# Mutations at the interface of a nanobody with the toxin RelE

A helical glutamate, set directly beside a run of hydrophobic side chains, marked one edge of the site studied on the addiction module toxin RelE from Bacillota. The binder was a nanobody (VHH). All structures and binding effects described here were predicted by computation, and none was measured in the laboratory.

Target sequence: MNKKQVLAELVKNLEECSERGYVFHPKFMYEFQVLLKNATGNEKEIFTLLVKQLNFLKELGTNVCKADSNEIIKNQDRDYYSLHLSGKNFNFRLLMAFDEKDTPKFLVAFYERAGKKKTDYTQYKKVLDSRFEEV

Starting nanobody: QVQLQESGGGLVQAGGSLRLSCAASGSFLFIIVEGWYRQAPGKQRELVAAIDFLGDIDYANSVKGRFTISRDNAANTVYLQMNSLKPEDTAVYYCNVRALLSRRRSRDYWGQGTQVTVSS

Computed backbone of the complex, before any changes:
């Protein structure tokens, strides 16, 4: 899959999400763009995993935390979810929540460098709360 | 809707430089691809340069090595640095943005055009 095919597939999937009302915070989109730019050569694998996670979201809703290696991030006012895009040469986390209509909002994307350590999401709770309210 | 504001055109002597800017504003989720087309009198509109979401850049053969496209994602602005200008570069330059909008499919947006005139 070349870069043009990767972009076309990404756009197709994001159009479907947008038509369902999924929300993508502008800073999430920028962070994800940076992750993809720094993952040259791995785009096909990353994209395959993204489509898999989007299908889990569609099929499982709030139970997406039970799929794959995904995680729930318990918080005071709402739960957040960490969707894993992990392979041999990349380790991304896509942090999102569901709004009051159970519609996904994607809020933060980052590269997890912890290796075998469990990810500590405490540092993201304030930015998640802030970005959730911004969109 | 997306609005495009173009600037930077004008009259310049051959061998000179100009820098075009196109700022996108409005309600969109992200820009899929953006860039510049040009149309000289009596000719078809042609691609000059484009940059996509993944950073892949495409130039018309006639401008390679002389023109450089770049972008500032924070400002939603794309630039065309035009060096070593030739009379053949004289045209109306149009900004083009394909963007994904909330709750909609992607759409193409065009600027009103900016005249670039290169005198011999």
């Amino acid at each position: 899959m070349n870069k043009k095919q990767v972009l076309a597939e990404l756009v197709k999937n994001l159009e479907e999400c947008s038509e369902r009302g999924y929300v993508f915070h502008p800073k999430f989109m920028y962070e994800f763009q940076v992750l993809l730019k720094n993952a040259t050569g791995n785009e096909k694998e990353i994209f395959t995993l993204l489509v898999k996670q989007l299908n889990f979201l569609k099929e499982l809703g709030t139970n997406v935390c039970k799929a794959d290696s995904n995680e729930i991030i318990k918080n005071q006012d709402r739960d957040y979810y960490s969707l894993h895009l992990s392979g041999k040469n990349f380790n991304f986390r896509l942090l999102m929540a569901f709004d009051e209509k159970d519609t996904p909002k994607f809020l933060v994307a980052f590269y997890e460098r912890a290796g075998k350590k469990k990810t500590d999401y405490t540092q993201y709770k304030k930015v998640l709360d802030s970005r959730f309210e911004e969109v | 809707q997306v609005q495009l504001q173009e600037s930077g055109g004008g009259l310049v002597q051959a061998g000179g430089s100009l820098r075009l800017s196109c700022a996108a504003s409005g309600s969109f989720l992200f820009i899929i691809v953006e860039g510049w087309y040009r149309q000289a009198p009596g000719k078809q509109r042609e691609l000059v340069a484009a940059i996509d979401f993944l950073g892949d850049i495409d130039y018309a053969n006639s401008v390679k090595g002389r023109f450089t496209i770049s972008r500032d994602n924070a400002a939603n602005t794309v630039y065309l640095q035009m060096n070593s200008l030739k009379p053949e570069d004289t045209a109306v330059y149009y900004c083009n943005v394909r963007a994904l909008l909330s709750r909609r499919r992607s759409r193409d947006y065009w600027g009103q055009g900016t005249q670039v005139t290169v005198s011999s």

Residues were numbered sequentially along each chain, without an antibody scheme, and all mutations were in the binder. At the start, CDR1 residues Phe30 and Ile32 lay against target Leu7, Val11, Leu14 and Met29. CDR2 paired with target Lys4, and CDR3 reached the glutamate, target Glu15. Each round was compared with the baseline, the best design up to that point.

## Round 1: Asp52Tyr and Asp56Arg

Versus the baseline, a binder with tyrosine in place of Asp52 and arginine in place of Asp56 was predicted to bind far worse. Both CDR2 aspartates had formed salt bridges with target Lys4, and the variant had no reliable pose. Arginine may have been repelled by the lysine, although its effect was not isolated. The pair was discarded.

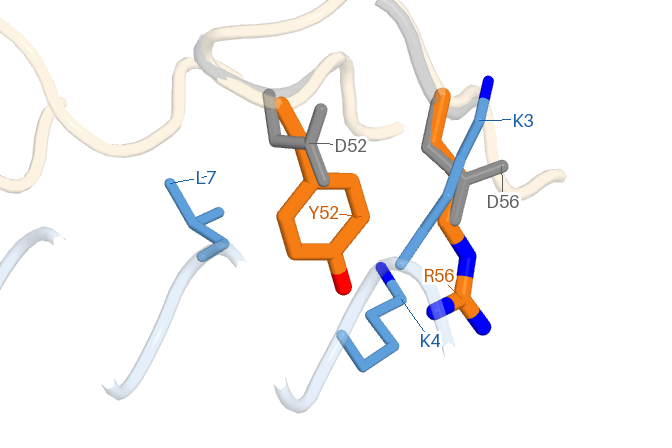
Tyr52 and Arg56 overlaid on the earlier pose near target Lys3, Lys4 and Leu7, with old side chains gray, new ones orange and target residues blue. These views use one predicted model apiece and draw its polar contacts as dashes; the description keeps to bonds found in a majority of the models.

## Round 2: Ile32Leu, Asp52Ser and Ser106Asn

Carrying leucine in place of Ile32, serine in place of Asp52 and asparagine in place of Ser106, the nanobody was modelled as a much weaker binder. Ile32 had rested on target Leu7 and Val11, Asp52 had paired with target Lys4, and Ser106 had hydrogen-bonded to target Glu15. With all three loops altered and no dependable pose, the cause remained unclear. The baseline stood.

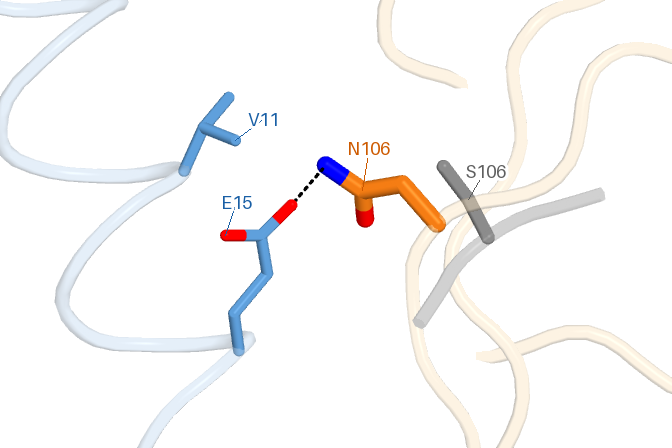
Asparagine in place of Ser106, beside target Val11 and Glu15.

## Round 3: Asp52Asn and Asp56Trp

With asparagine in place of Asp52 and tryptophan in place of Asp56, the binder's hold was expected to stay about the same. Both salt bridges to target Lys4 disappeared, but Trp56 lay against target Lys3, Leu7, Glu43 and Phe47, and binder Arg98 paired with target Glu15. These gains plausibly offset the loss, suggesting that the aspartates were replaceable. The mutations were not carried forward.

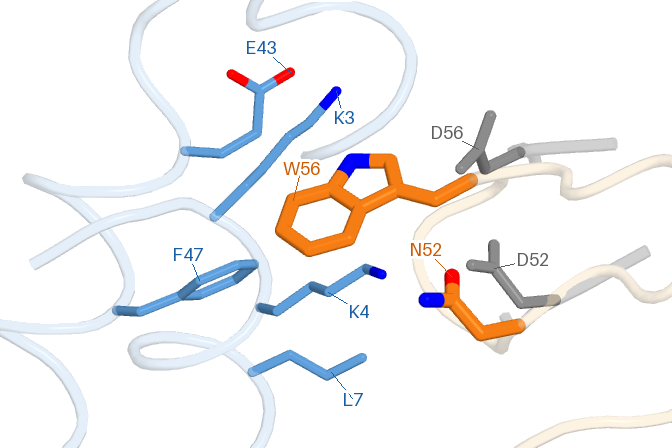
The new Asn52 and Trp56 near target Lys3, Lys4, Leu7, Glu43 and Phe47.

## Round 4: Leu54Pro

Against the baseline, proline in place of Leu54 gave worse predicted binding. The CDR2 leucine had contacted target Val6, Leu7 and Leu36, whereas proline met target Lys3 and Leu7. Its short, rigid ring probably covered this hydrophobic surface less well, and leucine was retained.

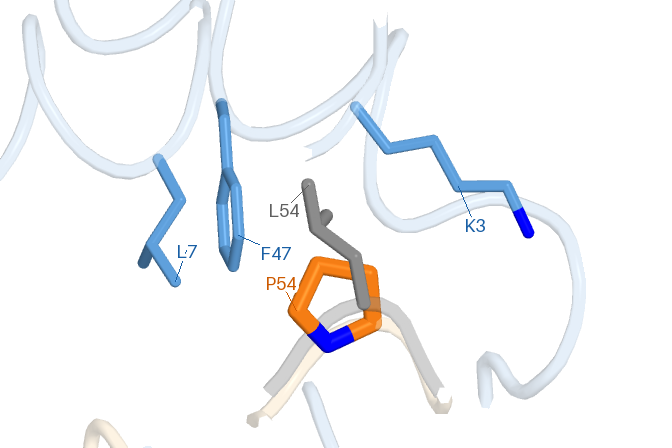
Proline in place of Leu54 near target Lys3, Leu7 and Phe47, with the old binder overlaid on the new pose.

## Round 5: Asp52Met and Leu54Asp

Bearing methionine in place of Asp52 and aspartate in place of Leu54, the nanobody was computed to be a far weaker binder and was set aside. It could not be placed with confidence. One mutation removed a charge partner of target Lys4, and the other put a carboxylate where leucine had met nonpolar side chains. Either could have contributed.

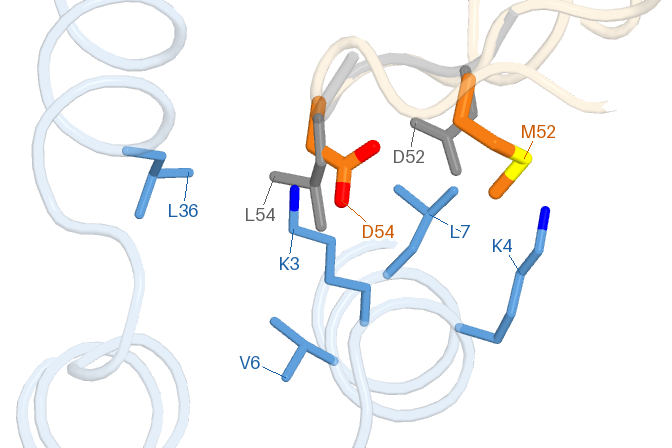
The new Met52 and Asp54 overlaid on the earlier pose near target Lys4, Val6, Leu7 and Leu36.

## Round 6: Leu100Arg, Arg103Lys and Ser106Ala

With arginine in place of Leu100, lysine in place of Arg103 and alanine in place of Ser106, the hold was predicted to loosen greatly. In CDR3, Leu100 had covered target Leu14 and Glu15, the Arg103 backbone had bonded to target Ser18, and Ser106 to target Glu15. No credible pose emerged. Charge at a hydrophobic contact and loss of the serine hydroxyl were both possible causes. None of the mutations was kept.

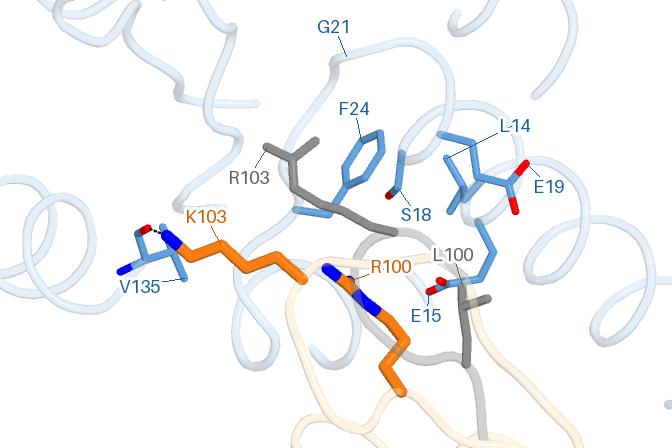
The new Arg100 and Lys103 near target Leu14, Glu15, Ser18 and Glu19.

## Round 7: Phe53Ser and Ser102Tyr

Versus the baseline, a binder with serine in place of Phe53 and tyrosine in place of Ser102 was predicted to bind better. Phe53 had contacted target Leu10, Met29 and Gln33, whereas Ser53, in a shifted pose, met target Phe47. Ser102 had only grazed target Ser18, but Tyr102 lay on the target loop at Val23 and Phe24.

Binder Leu29 gained target Phe24 and Met29, binder Phe30 exchanged target Met29 for Leu7, and binder Leu101 lost its backbone bond to target Ser18. Removing one ring and adding another may have let CDR1 settle onto the hydrophobic surface. Both mutations entered the baseline, their separate contributions unknown.

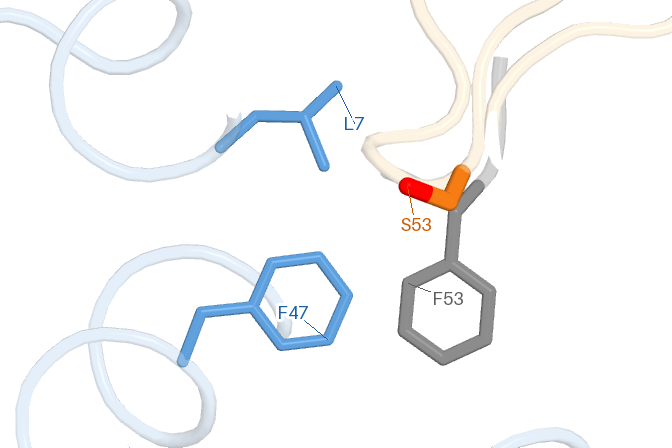
Serine in place of Phe53 near target Leu7 and Phe47, with the old binder overlaid on the new pose.

## Round 8: Ser106Thr

Carrying threonine in place of Ser106, the nanobody was modelled as a stronger binder and became the baseline. Threonine preserved the backbone and side-chain hydrogen bonds to target Glu15, and elsewhere binder Phe30 gained target Leu36. The branched side chain may have steadied CDR3, but the unchanged local contacts did not explain the gain.

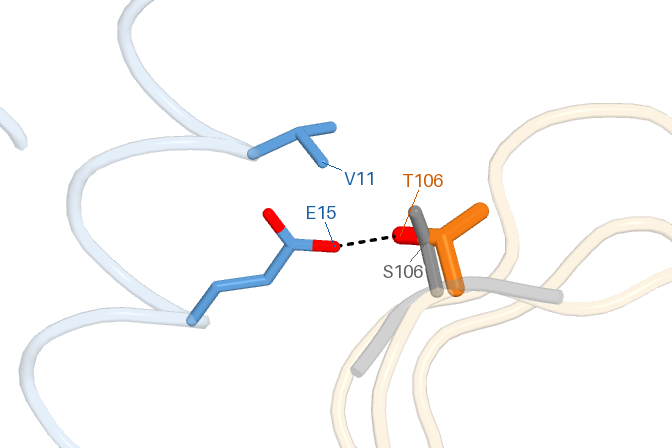
Threonine in place of Ser106, beside target Val11 and Glu15.

## Round 9: Ser53Asn and Leu54Phe

With asparagine in place of Ser53 and phenylalanine in place of Leu54, the hold was expected to loosen sharply. Position 53 still met target Phe47. Leu54 had by now lain against target Lys3, Lys4, Leu7, Glu43 and Phe47, and phenylalanine traded Lys4 for Lys44 within that set. So modest a difference did not account for the result, though larger side chains may have fitted poorly. Both were dropped.

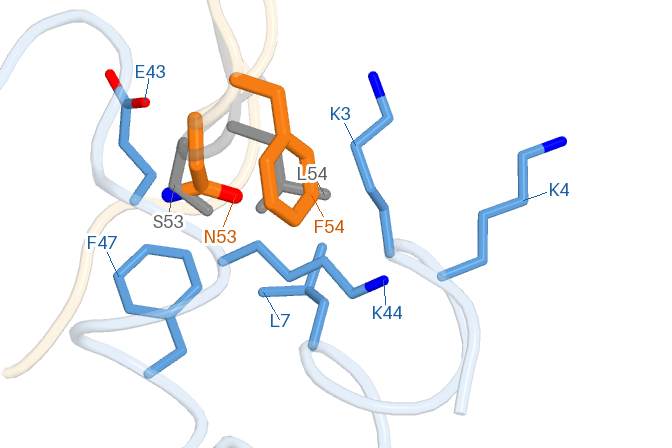
The new Asn53 and Phe54 near target Lys3, Leu7, Glu43, Lys44 and Phe47.

## Round 10: Ser27Asp, Ile31Thr and Val33Ala

Relative to the baseline, aspartate in place of Ser27, threonine in place of Ile31 and alanine in place of Val33 gave better predicted binding. Asp27 rested on target Met29, which serine had only brushed. Ile31 had scarcely reached target Gln33, whereas Thr31 hydrogen-bonded to it through backbone and side chain and also contacted target Lys37. Binder position 33 made no lasting contact before or after.

Elsewhere, binder Glu34 formed a salt bridge with target Lys37, framework Arg71 bonded to that lysine's backbone, and binder Leu29 reached target Phe32. A small hydroxyl side chain plausibly suited this polar edge, but no mutation was tested alone. All three were carried forward.

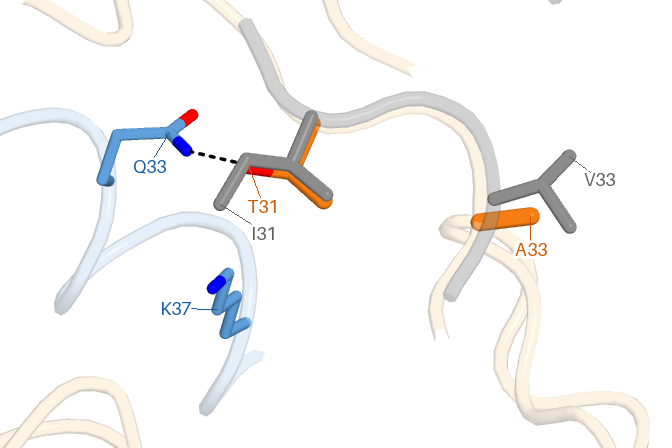
The new Thr31 and Ala33 with target Gln33 and Lys37.

## Round 11: Leu29Trp, Phe30Thr and Tyr102Val

Bearing tryptophan in place of Leu29, threonine in place of Phe30 and valine in place of Tyr102, the nanobody was computed to be a much weaker binder. The original residues had covered much of the hydrophobic site, with Phe30 touching target Leu7, Leu10, Val11, Leu14, Leu36 and Phe47. Enlarging one side chain while shrinking two probably spoiled that fit, although no trustworthy pose was available to show it. The baseline was unchanged.

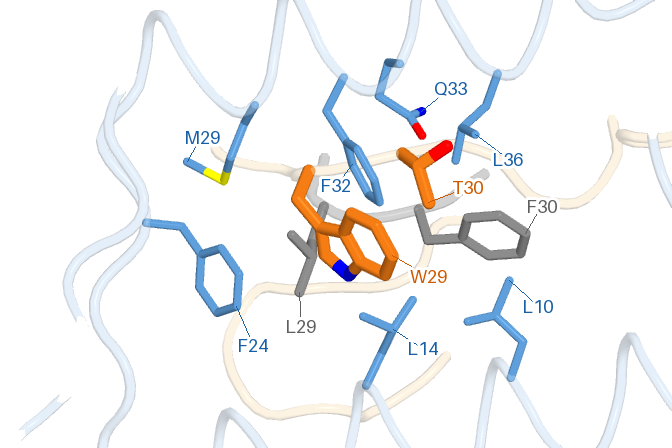
The new Trp29 and Thr30 overlaid on the earlier pose near target Leu10, Leu14, Phe24, Met29 and Leu36.

## Round 12: Asp27Val and Thr31Tyr

With valine in place of Asp27 and tyrosine in place of Thr31, the hold was predicted to loosen markedly. Val27 still met target Met29, but Tyr31 lost the hydrogen bonds to target Gln33 and found no stable partner. Binder Arg71 also left target Lys37, and binder Leu29 left target Phe32. Tyrosine was perhaps too large for this polar network. Neither mutation was adopted.

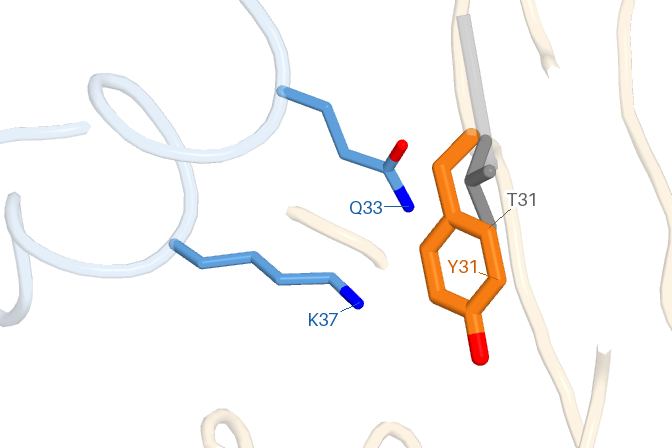
Tyrosine in place of Thr31, with target Gln33 and Lys37.

## Round 13: Leu100Lys

Versus the baseline, a binder with lysine in place of Leu100 was predicted to bind far worse. Leucine had lain against target Leu14 and Glu15, and the variant's placement was uncertain. The nearby glutamate apparently could not compensate for putting a charge on a hydrophobic contact, and leucine stayed.

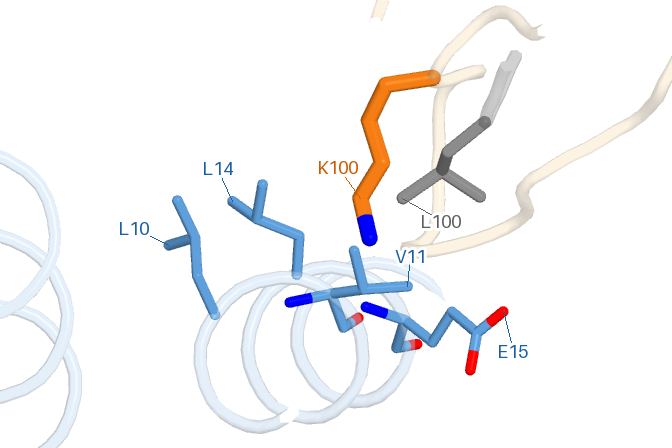
Lysine in place of Leu100, overlaid on the earlier pose near target Val11, Leu14 and Glu15.

## Round 14: Phe28Pro and Leu54Asp

Carrying proline in place of Phe28 and aspartate in place of Leu54, the nanobody was modelled as a far weaker binder and was discarded. Phe28 had only skimmed target Met29 and Gln33, but proline could have distorted CDR1. Aspartate probably suited target Leu7 and Phe47 poorly, despite the adjacent lysines. No reliable pose was obtained, and the two effects could not be separated.

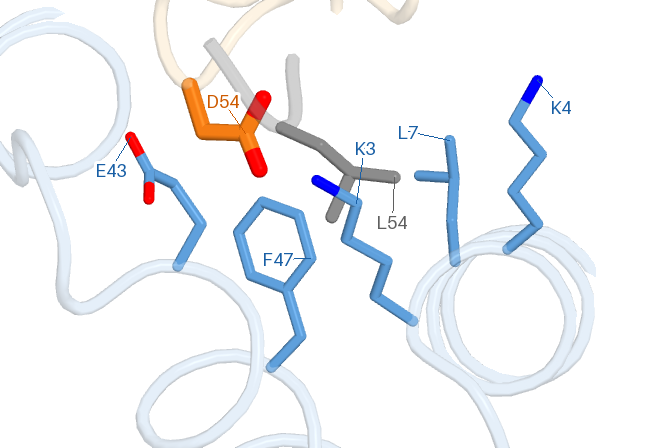
Aspartate in place of Leu54, overlaid on the earlier pose near target Lys3, Lys4, Leu7 and Phe47.

## Round 15: Leu29Arg, Ser53Thr and Tyr102Lys

With arginine in place of Leu29, threonine in place of Ser53 and lysine in place of Tyr102, the hold was expected to loosen greatly. Leu29 and Tyr102 had shared target Phe24 and Met29, while Ser53 had touched target Phe47. The variant lacked a convincing pose, possibly because two positive charges now faced a nonpolar patch. The baseline stood.

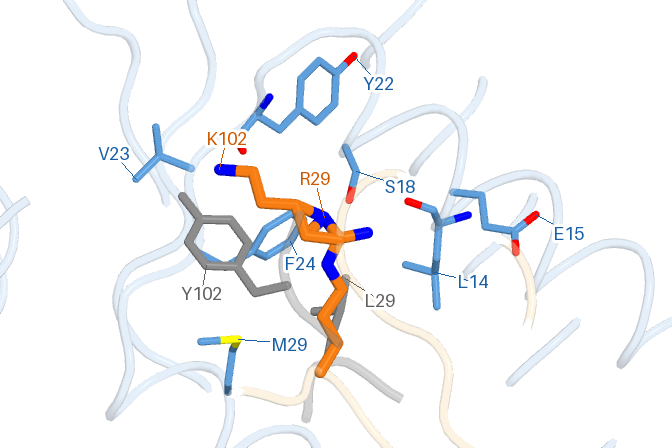
The new Arg29 and Lys102 overlaid on the earlier pose near target Leu14, Val23, Phe24 and Met29.

## Round 16: Leu100Phe

Against the baseline, phenylalanine in place of Leu100 gave much worse predicted binding. The ring kept target Leu14 but lost target Glu15. CDR1 contacts also changed: despite gains such as binder Phe28 bonding to target Gln33, binder Asp27, Leu29 and Phe30 lost target Met29, Phe24 and Leu7, respectively. Shape therefore seemed to matter as well as hydrophobicity, and leucine was retained.

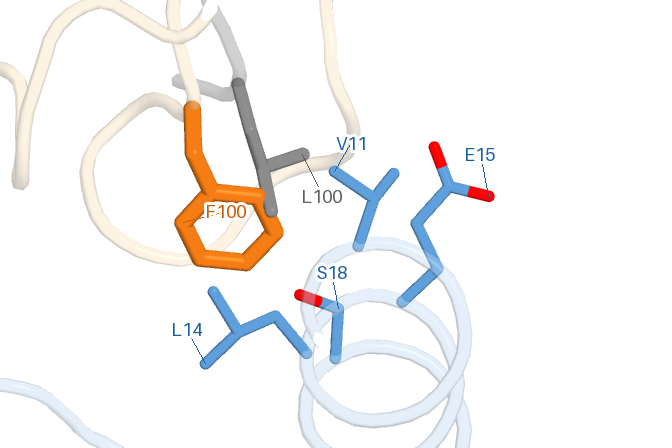
Phenylalanine in place of Leu100, near target Val11, Leu14, Glu15 and Ser18.

## Round 17: Leu100Arg

Bearing arginine in place of Leu100, the nanobody was computed to be a far weaker binder and was not kept. Leucine's packing against target Leu14 and Glu15 gave way to an unresolved pose. Taken with lysine and phenylalanine, this suggested a preference for a compact aliphatic side chain, and arginine alone might have sufficed for the loss in round 6.

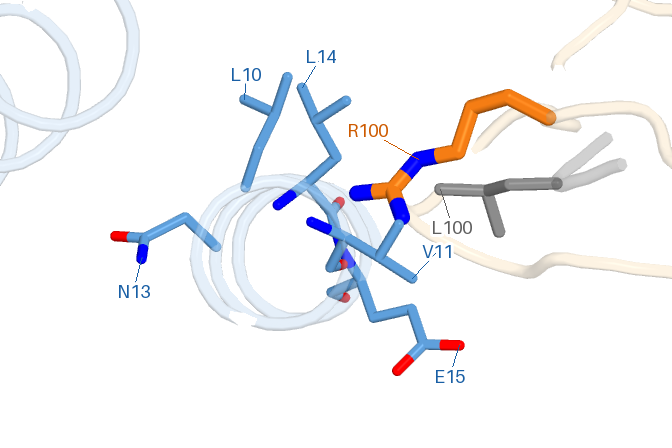
Arginine in place of Leu100, overlaid on the earlier pose near target Val11, Leu14 and Glu15.

## The resulting design

The best design came from round 10 and combined Asp27, Thr31, Ala33, Ser53, Tyr102 and Thr106. It was predicted to bind far better than the starting nanobody, with a confidently modelled interface.

Final nanobody: QVQLQESGGGLVQAGGSLRLSCAASGDFLFTIAEGWYRQAPGKQRELVAAIDSLGDIDYANSVKGRFTISRDNAANTVYLQMNSLKPEDTAVYYCNVRALLYRRRTRDYWGQGTQVTVSS

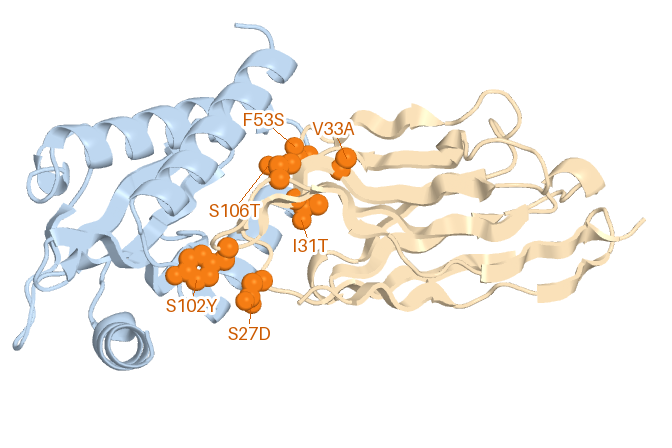
The final complex, with RelE pale blue, the nanobody pale orange and side chains that differ from the start as orange spheres.

## What the predictions favored

The predictions favored a hydrophobic center, with binder Leu29 and Phe30 against the target's helical leucines and nearby phenylalanines. Around it, binder Leu100 covered target Leu14, aromatic Tyr102 lay on target Val23 and Phe24, and Leu54 met target Leu7 and Phe47 beside a small residue at binder position 53.

At the rim they favored matched polar groups: Thr31 for target Gln33, Thr106 for target Glu15, and acidic Glu34 and Asp56 for target Lys37 and Lys3. Framework Arg71, Asn73 and Asn76 added hydrogen bonds around target Lys37.

Single mutations argued against positive charge or an aromatic ring at binder position 100, and against proline at 54. Combined mutations argued, less directly, against charge at 29, 54 or 102, a small polar residue at 30, and added bulk at 29, 31, 53 or 54.